# Side-chain changes in a minibinder for HPr

The target is the bacterial phosphocarrier protein HPr.

Target sequence: MPQQRVVRSIIVADPQGLHLRQAAECARVAAQFQCQISLKYGDRQAEDCRSPFDILQLGAGYGAEIIIEAVGPDAEQAVREIADILTSSYPA

Starting binder sequence: SSLEEDLELLEFLGRELRRMARRLRRAAAAADDDEDSAEAIAEELAFFLKLRRDFRDFRREVMAELRRRRSQ

Predicted structure:
């Protein structure tokens, strides 16, 4: 089964930074995909985007650059959807 | 993005908060008296309390919208 590795960066657009609803939506959406999704902010990393609390512990504020990495058969679609959530203002 | 999705997110978050609370209680009960362990527990507790406040705020907003739709 071929695996894809997709990497994309986004800028946090919400003036309050990443918040609980976004993180919960990311975790819910990530569970629908067959790939490992991780987020990086500076030297911090959420190894599994299925944990909303790991996402929030990144501490990413307004304007933060987050790198999304997904590895798996549906990685391209996963990155697109996670990026859309992280760059949206409430509600997504 | 609908009210139904927000209700599902609330249920998911409630389960995750309960899981975090259980993990925190176990860690506190098992903690050595070493400073690094105590500091890690205190940091996780502070984060949990913030999340619980944010969850209550989100729940309040969702429930207000639910009441609004049911009164129409």
């Amino acid at each position: 089964m071929p695996q894809q590795r997709v990497v994309r960066s986004i800028i946090v657009a919400d003036p309050q930074g990443l918040h609980l609803r976004q993180a919960a939506e990311c975790a819910r959406v990530a569970a629908q995909f067959q790939c490992q999704i991780s987020l990086k902010y500076g030297d911090r990393q959420a190894e599994d985007c299925r944990s909303p609390f790991d996402i929030l512990q990144l501490g990413a504020g307004y304007g933060a650059e987050i790198i999304i990495e997904a590895v798996g058969p549906d990685a391209e679609q996963a990155v697109r959807e996670i990026a859309d959530i992280l760059t949206s203002s409430y509600p997504a | 993005s609908s009210l139904e999705e927000d209700l599902e997110l609330l249920e998911f978050l409630g389960r995750e908060l309960r899981r975090m609370a259980r993990r925190l209680r176990r860690a506190a009960a098992a903690a050595d008296d070493d400073e690094d362990s105590a500091e890690a527990i205190a940091e996780e507790l502070a984060f949990f309390l913030k999340l619980r406040r944010d969850f209550r705020d989100f729940r309040r907003e969702v429930m207000a919208e639910l009441r609004r739709r049911r009164s129409q």

Every structure and outcome here is a computed prediction, and nothing has been measured in a laboratory.

## 1. L13D and F58I

In the binder, L13 on the first helix rests against the target's L20, A24 and F53, while F58 on the second lies against the target's R21. Changing them to aspartate and isoleucine is predicted to be strongly deleterious. The mutant has no reliable binding pose. Burying a carboxylate among nonpolar groups is probably costly, although the lost ring at 58 may also contribute.

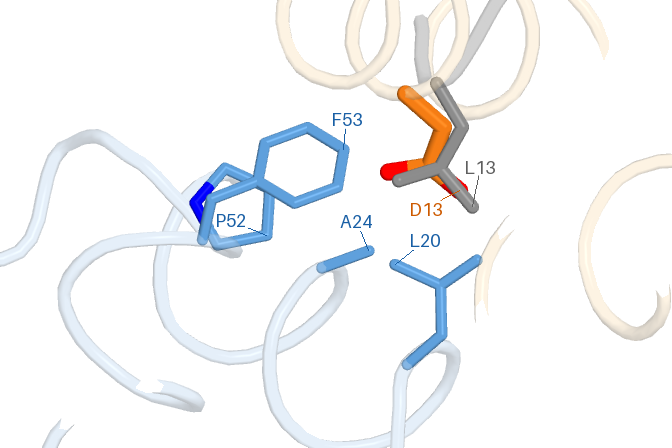
L13D beside L20, A24, P52 and F53, with the old side chain gray, the new one orange and target residues blue. Here and below, any dashes link polar atoms that lie close in one sampled model; the description keeps to bonds found in a majority of the models.

## 2. F47N

F47, on the binder's second helix, packs against the target's F53, L56 and Q57. Asparagine here is computed to be unfavorable. The mutant cannot be placed with confidence, plausibly because a short polar amide cannot replace the ring's broad nonpolar face.

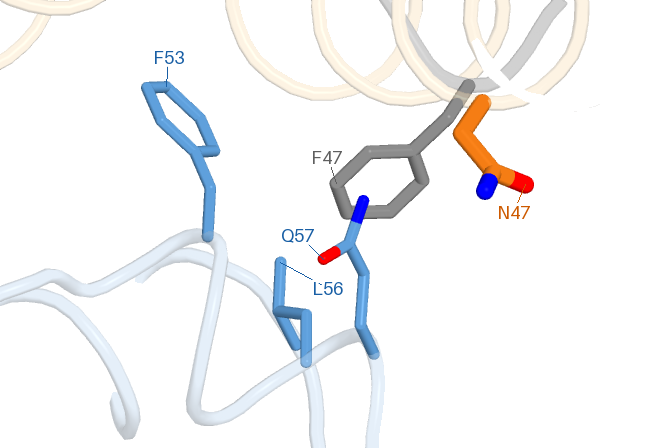
F47N with the target's F53, L56 and Q57.

## 3. F47R

Arginine replaces the same ring next to the target's F53, L56 and Q57. The predicted effect is negative, and the pose is again uncertain. Arginine has ample reach, but its charged tip probably suits this largely nonpolar patch poorly.

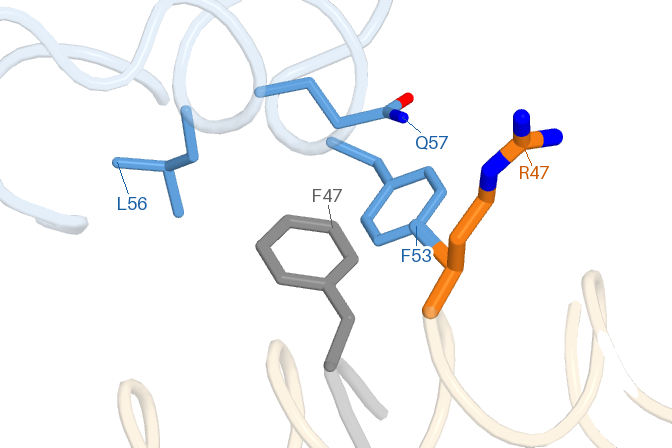
F47R with the target's F53, L56 and Q57.

## 4. F47T

This mutant puts threonine where F47 meets the target's F53, L56 and Q57. The modelled interface deteriorates, and no dependable arrangement emerges. A small, branched, partly polar side chain probably leaves much of the patch uncovered.

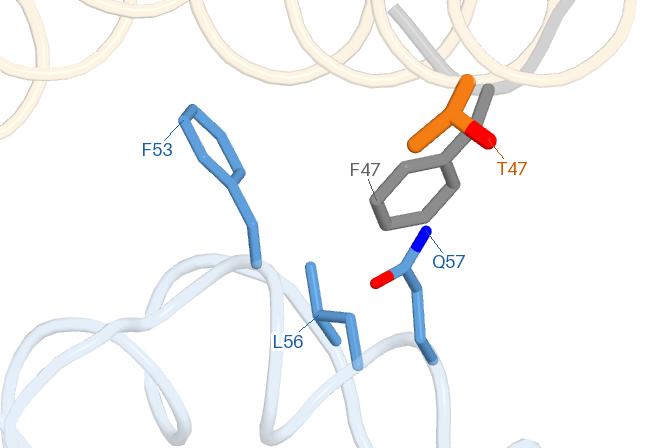
F47T with the target's F53, L56 and Q57.

## 5. D6F and F47T

F47T is now paired with D6F on the binder's first helix, where D6 forms a salt bridge to the target's R21. The pair is computed to be highly unfavorable, and its pose is unresolved. The decline exceeds that of F47T alone, suggesting that giving up the charge pair adds a cost. The starting design remains the incumbent.

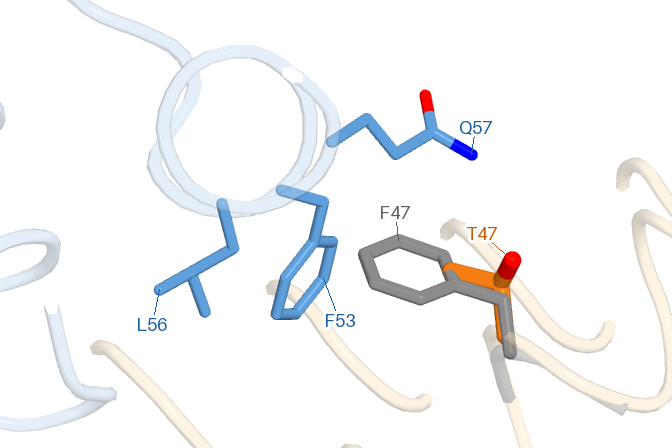
F47T in the mutant, laid onto the earlier design's pose, with the target's F53, L56 and Q57.

## 6. L9I and F58Y

The binder's L9 lies across the target's A24, E25 and R28, and F58 meets the target's R21. Isoleucine at 9 with tyrosine at 58 is predicted to be neutral, and neither is kept. I9 only grazes A24 and R28, while Y58 preserves the ring's contact with R21. Both may be tolerated, or their effects may cancel.

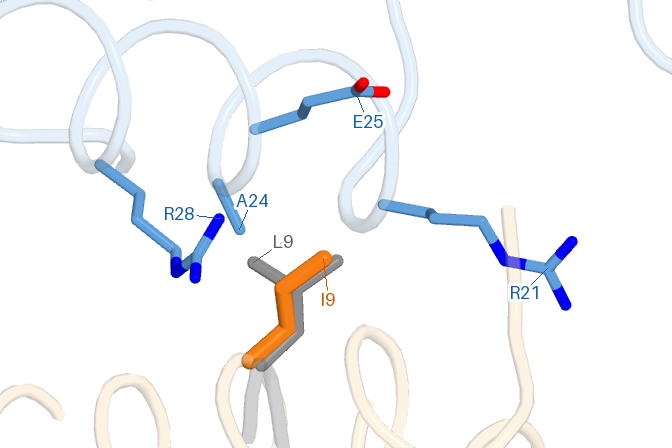
L9I with the target's R21, A24, E25 and R28.

## 7. F12L and E16L

On the binder's first helix, F12 covers the target's A24, A27 and P52, and E16 leans on the target's F53. With leucine at both positions, the predicted effect is negative. No trustworthy pose results. Leucine may fill the space over the alanines less well than a ring, but the two mutations cannot be judged separately.

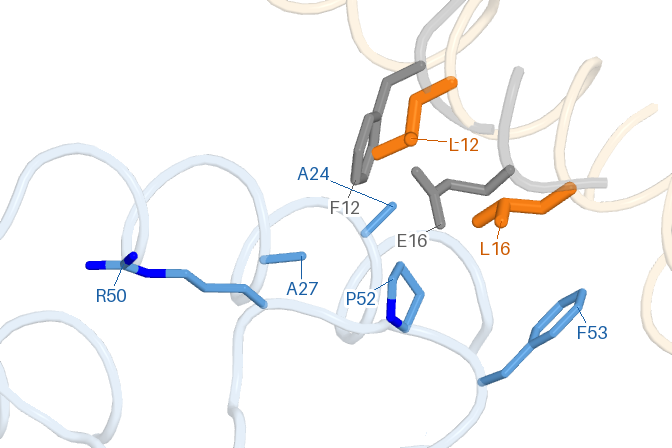
F12L and E16L with the target's A24, A27, R50, P52 and F53.

## 8. F58W

The binder's F58, lying against the target's R21, becomes tryptophan. This is predicted to be beneficial, and the mutant becomes the incumbent. W58 keeps the same partner. Its larger, electron-rich ring probably offers a better surface for arginine's long chain and positive charge.

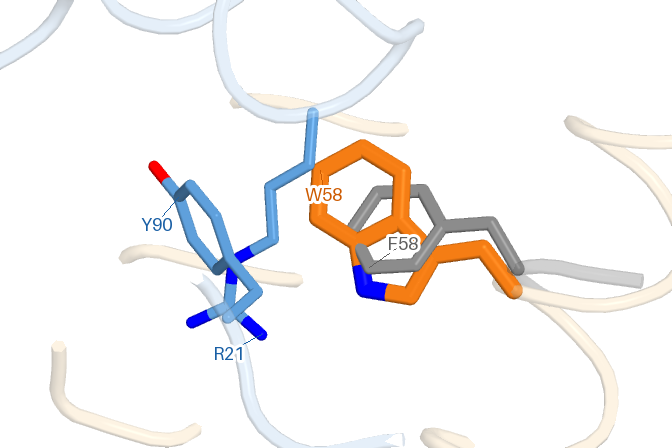
F58W with the target's R21 and Y90.

## 9. S2R and L51I

The binder's S2 has no lasting target contact, whereas L51 on the second helix touches the target's F53 and L56. With arginine at 2 and isoleucine at 51, the modelled interface improves, and both are carried forward. R2 has no regular partner either, I51 retains both contacts, and the binder's W58 now reaches the target's L20. A subtle repacking is possible, but neither mutation can be credited alone.

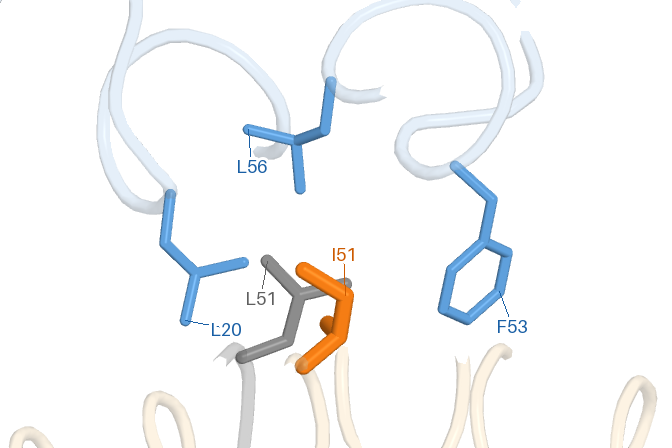
L51I with the target's L20, F53 and L56.

## 10. F47N and I51M

The binder's F47 and I51 share the target's F53 and L56, and F47 also reaches Q57. Substituting asparagine and methionine, respectively, is computed to be unfavorable. N47 merely brushes Q57, and M51 keeps only F53, so both lose L56. Since F47N is also deleterious alone, methionine's share is unclear.

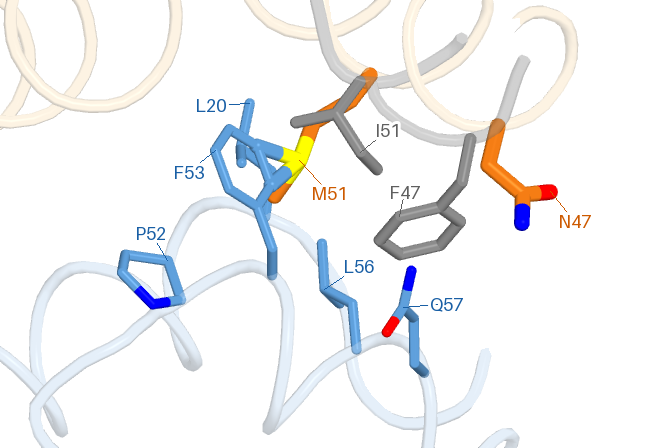
I51M and F47N with the target's L20, P52, F53, L56 and Q57.

## 11. F47Q

Glutamine takes the place of the ring that covers the target's F53, L56 and Q57. The mutation is predicted to be deleterious. Q47 forms a hydrogen bond to Q57, but the packing disappears, as does the salt bridge from the binder's D6 to the target's R21. As with the other polar replacements, the likely loss is nonpolar coverage, which the hydrogen bond does not repay.

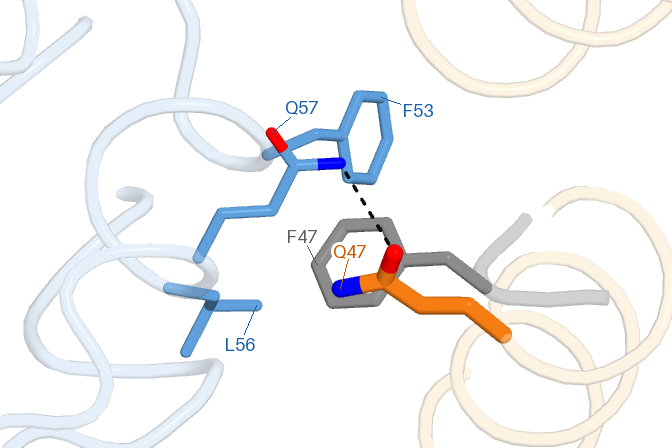
F47Q with the target's F53, L56 and Q57.

## 12. M20K

M20, on the binder's first helix, rests on the target's F53. For lysine here the predicted effect is positive, giving a new incumbent. K20 still lies against the ring, and the binder's F48 joins it there. Lysine's methylene groups can plausibly preserve the packing while its charged end stays in water or approaches the aromatic face.

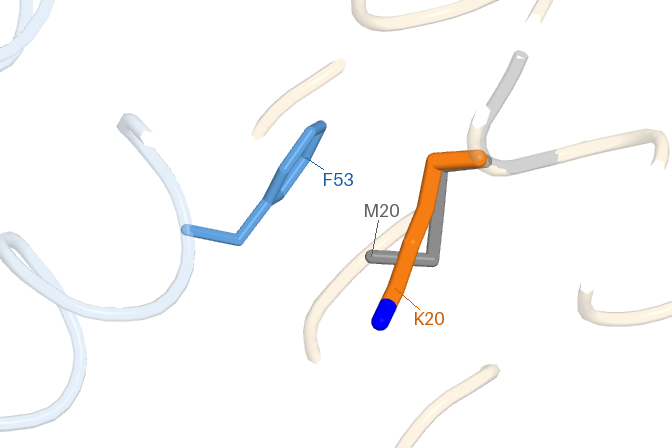
M20K with the target's F53.

## 13. R2T and L17A

In the incumbent, R2 sits near the like-charged R21 of the target, and L17 touches the target's F53. Changing them to threonine and alanine is computed to be unfavorable. T2 has no stable contact, and A17 still meets F53. The binder's L13 gains the target's A24, while L9 loses R21. Reduced coverage of F53 by alanine could matter, but the contacts do not settle the cause.

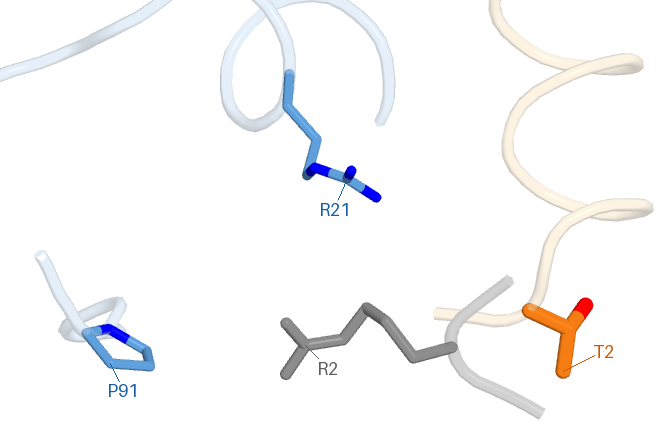
R2T with the target's R21 and P91.

## 14. L13Y and L17V

The binder's L13 now packs against the target's L20 and P52, with L17 against F53. With tyrosine at 13 and valine at 17, the modelled interface deteriorates sharply. V17 keeps F53, while Y13 leaves L20 and spreads over A24, A27, P52 and F53.

The binder's E16 gains F53 and its F55 gains L20, but its F12 loses A27, L9 loses R21, and E8 loses a salt bridge to the target's R28. The bulky ring may displace its neighbors, although valine could share responsibility.

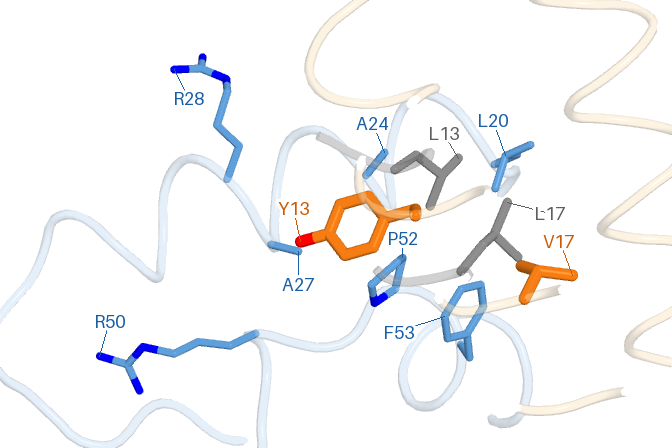
L13Y and L17V with the target's L20, A24, A27, R28, R50, P52 and F53.

## 15. L13H

Histidine alone replaces the leucine that touches the target's L20 and P52. The mutant is predicted to be strongly deleterious. H13 hydrogen-bonds to the backbone of the target's A24 and packs against A24, A27 and P52, leaving L20.

The binder's F55 picks up L20 and its W58 picks up A24, but its L9, F12 and E16 lose R21, A27 and P52, respectively. The resemblance to tyrosine suggests that a rigid, partly polar ring here intrudes on the space F12 uses.

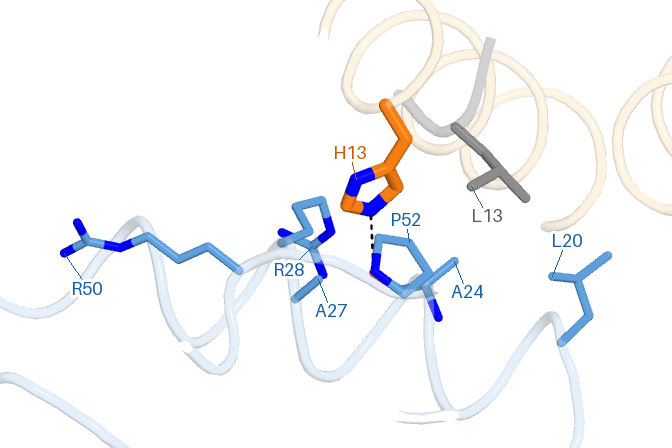
L13H with the target's L20, A24, A27, R28, R50 and P52.

## 16. L13M and E16Q

The binder's L13, against the target's L20 and P52, becomes methionine, and E16, against P52, becomes glutamine. The pair is computed to be favorable and joins the incumbent. M13 keeps both partners and adds A24 and F53, Q16 stays on P52, and the binder's F12 gains A24. A flexible nonpolar chain may fill this space without displacing neighbors, though removing the charge at 16 could also help.

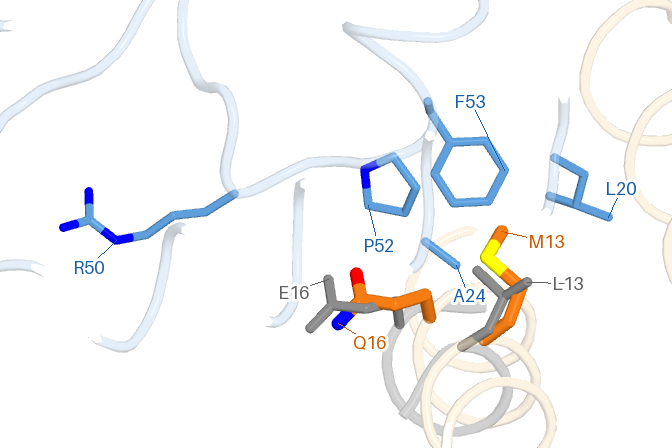
L13M and E16Q with the target's L20, A24, R50, P52 and F53.

## 17. F55Y

F55, on the binder's second helix, makes only glancing contact with the target's L20. Tyrosine here is predicted to be neutral and is not retained. Y55 touches L20 just as lightly, so its added hydroxyl probably has little bearing on the interface.

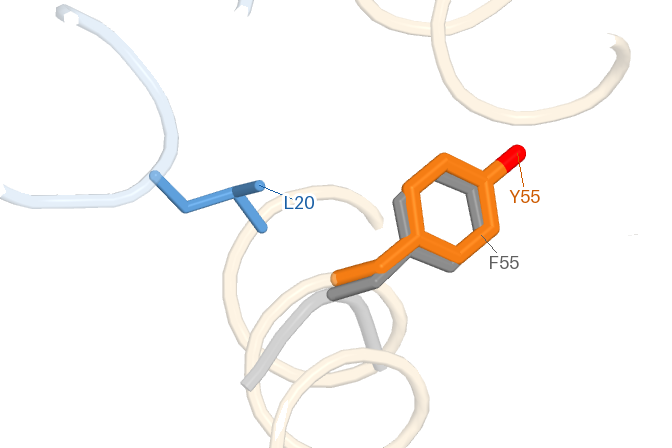
F55Y with the target's L20.

## 18. E4R and I41L

Neither E4 on the binder's first helix nor I41 on its second has a persistent target contact. Arginine at 4 with leucine at 41 leaves the modelled interface essentially unchanged, and the incumbent stands. The new residues also stay clear of the target, which probably explains their lack of effect.

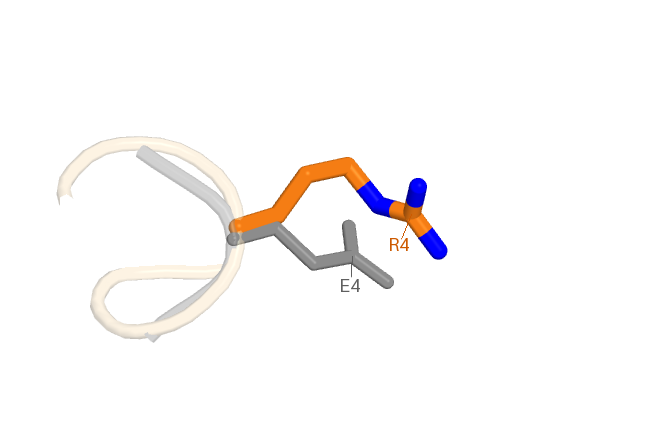
E4R, with no target residue near enough to be drawn.

## The resulting design and what HPr favors

The best design is mutant 16, carrying S2R, L13M, E16Q, M20K, L51I and F58W. Its interface is modelled with confidence and is predicted to be far better than the starting one.

Final binder sequence: SRLEEDLELLEFMGRQLRRKARRLRRAAAAADDDEDSAEAIAEELAFFLKIRRDFRDWRREVMAELRRRRSQ

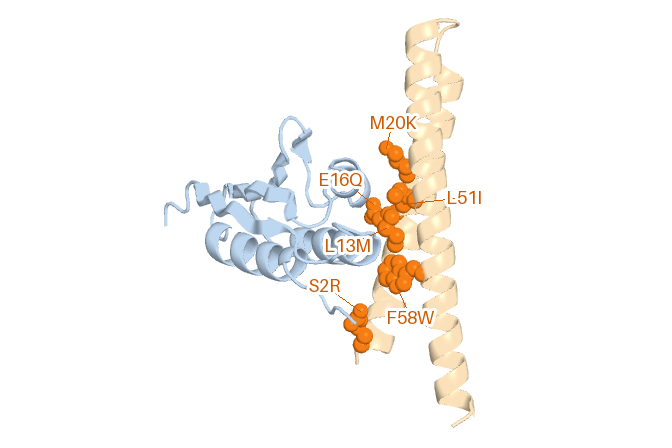
The final complex, with the target pale blue, the binder pale orange and side chains that differ from the start as orange spheres.

The predictions favor close nonpolar coverage of the target's helical surface around L20, A24, P52, F53 and L56. Binder position 13 appears to need a flexible, nonpolar chain such as methionine or leucine, and position 47 does best with phenylalanine among the residues tried. The binder's L17, F48 and I51 surround the target's F53, where lysine at binder position 20 is preferred to methionine. The binder's L9 and F12 cover the region around the target's A24, with weaker evidence for their exact identities.

At the target's arginines, the models favor tryptophan at binder position 58 against R21. They also show salt bridges from the binder's E5 and D6 to R21, and from its E8 to R28.

The predictions argue against polar or charged replacements for F47 and against histidine at 13. Tyrosine or aspartate at 13, and the loss of D6, also look unfavorable, though they are seen only in combinations. New hydrogen bonds at 13 and 47 do not compensate in these models for the packing that is lost.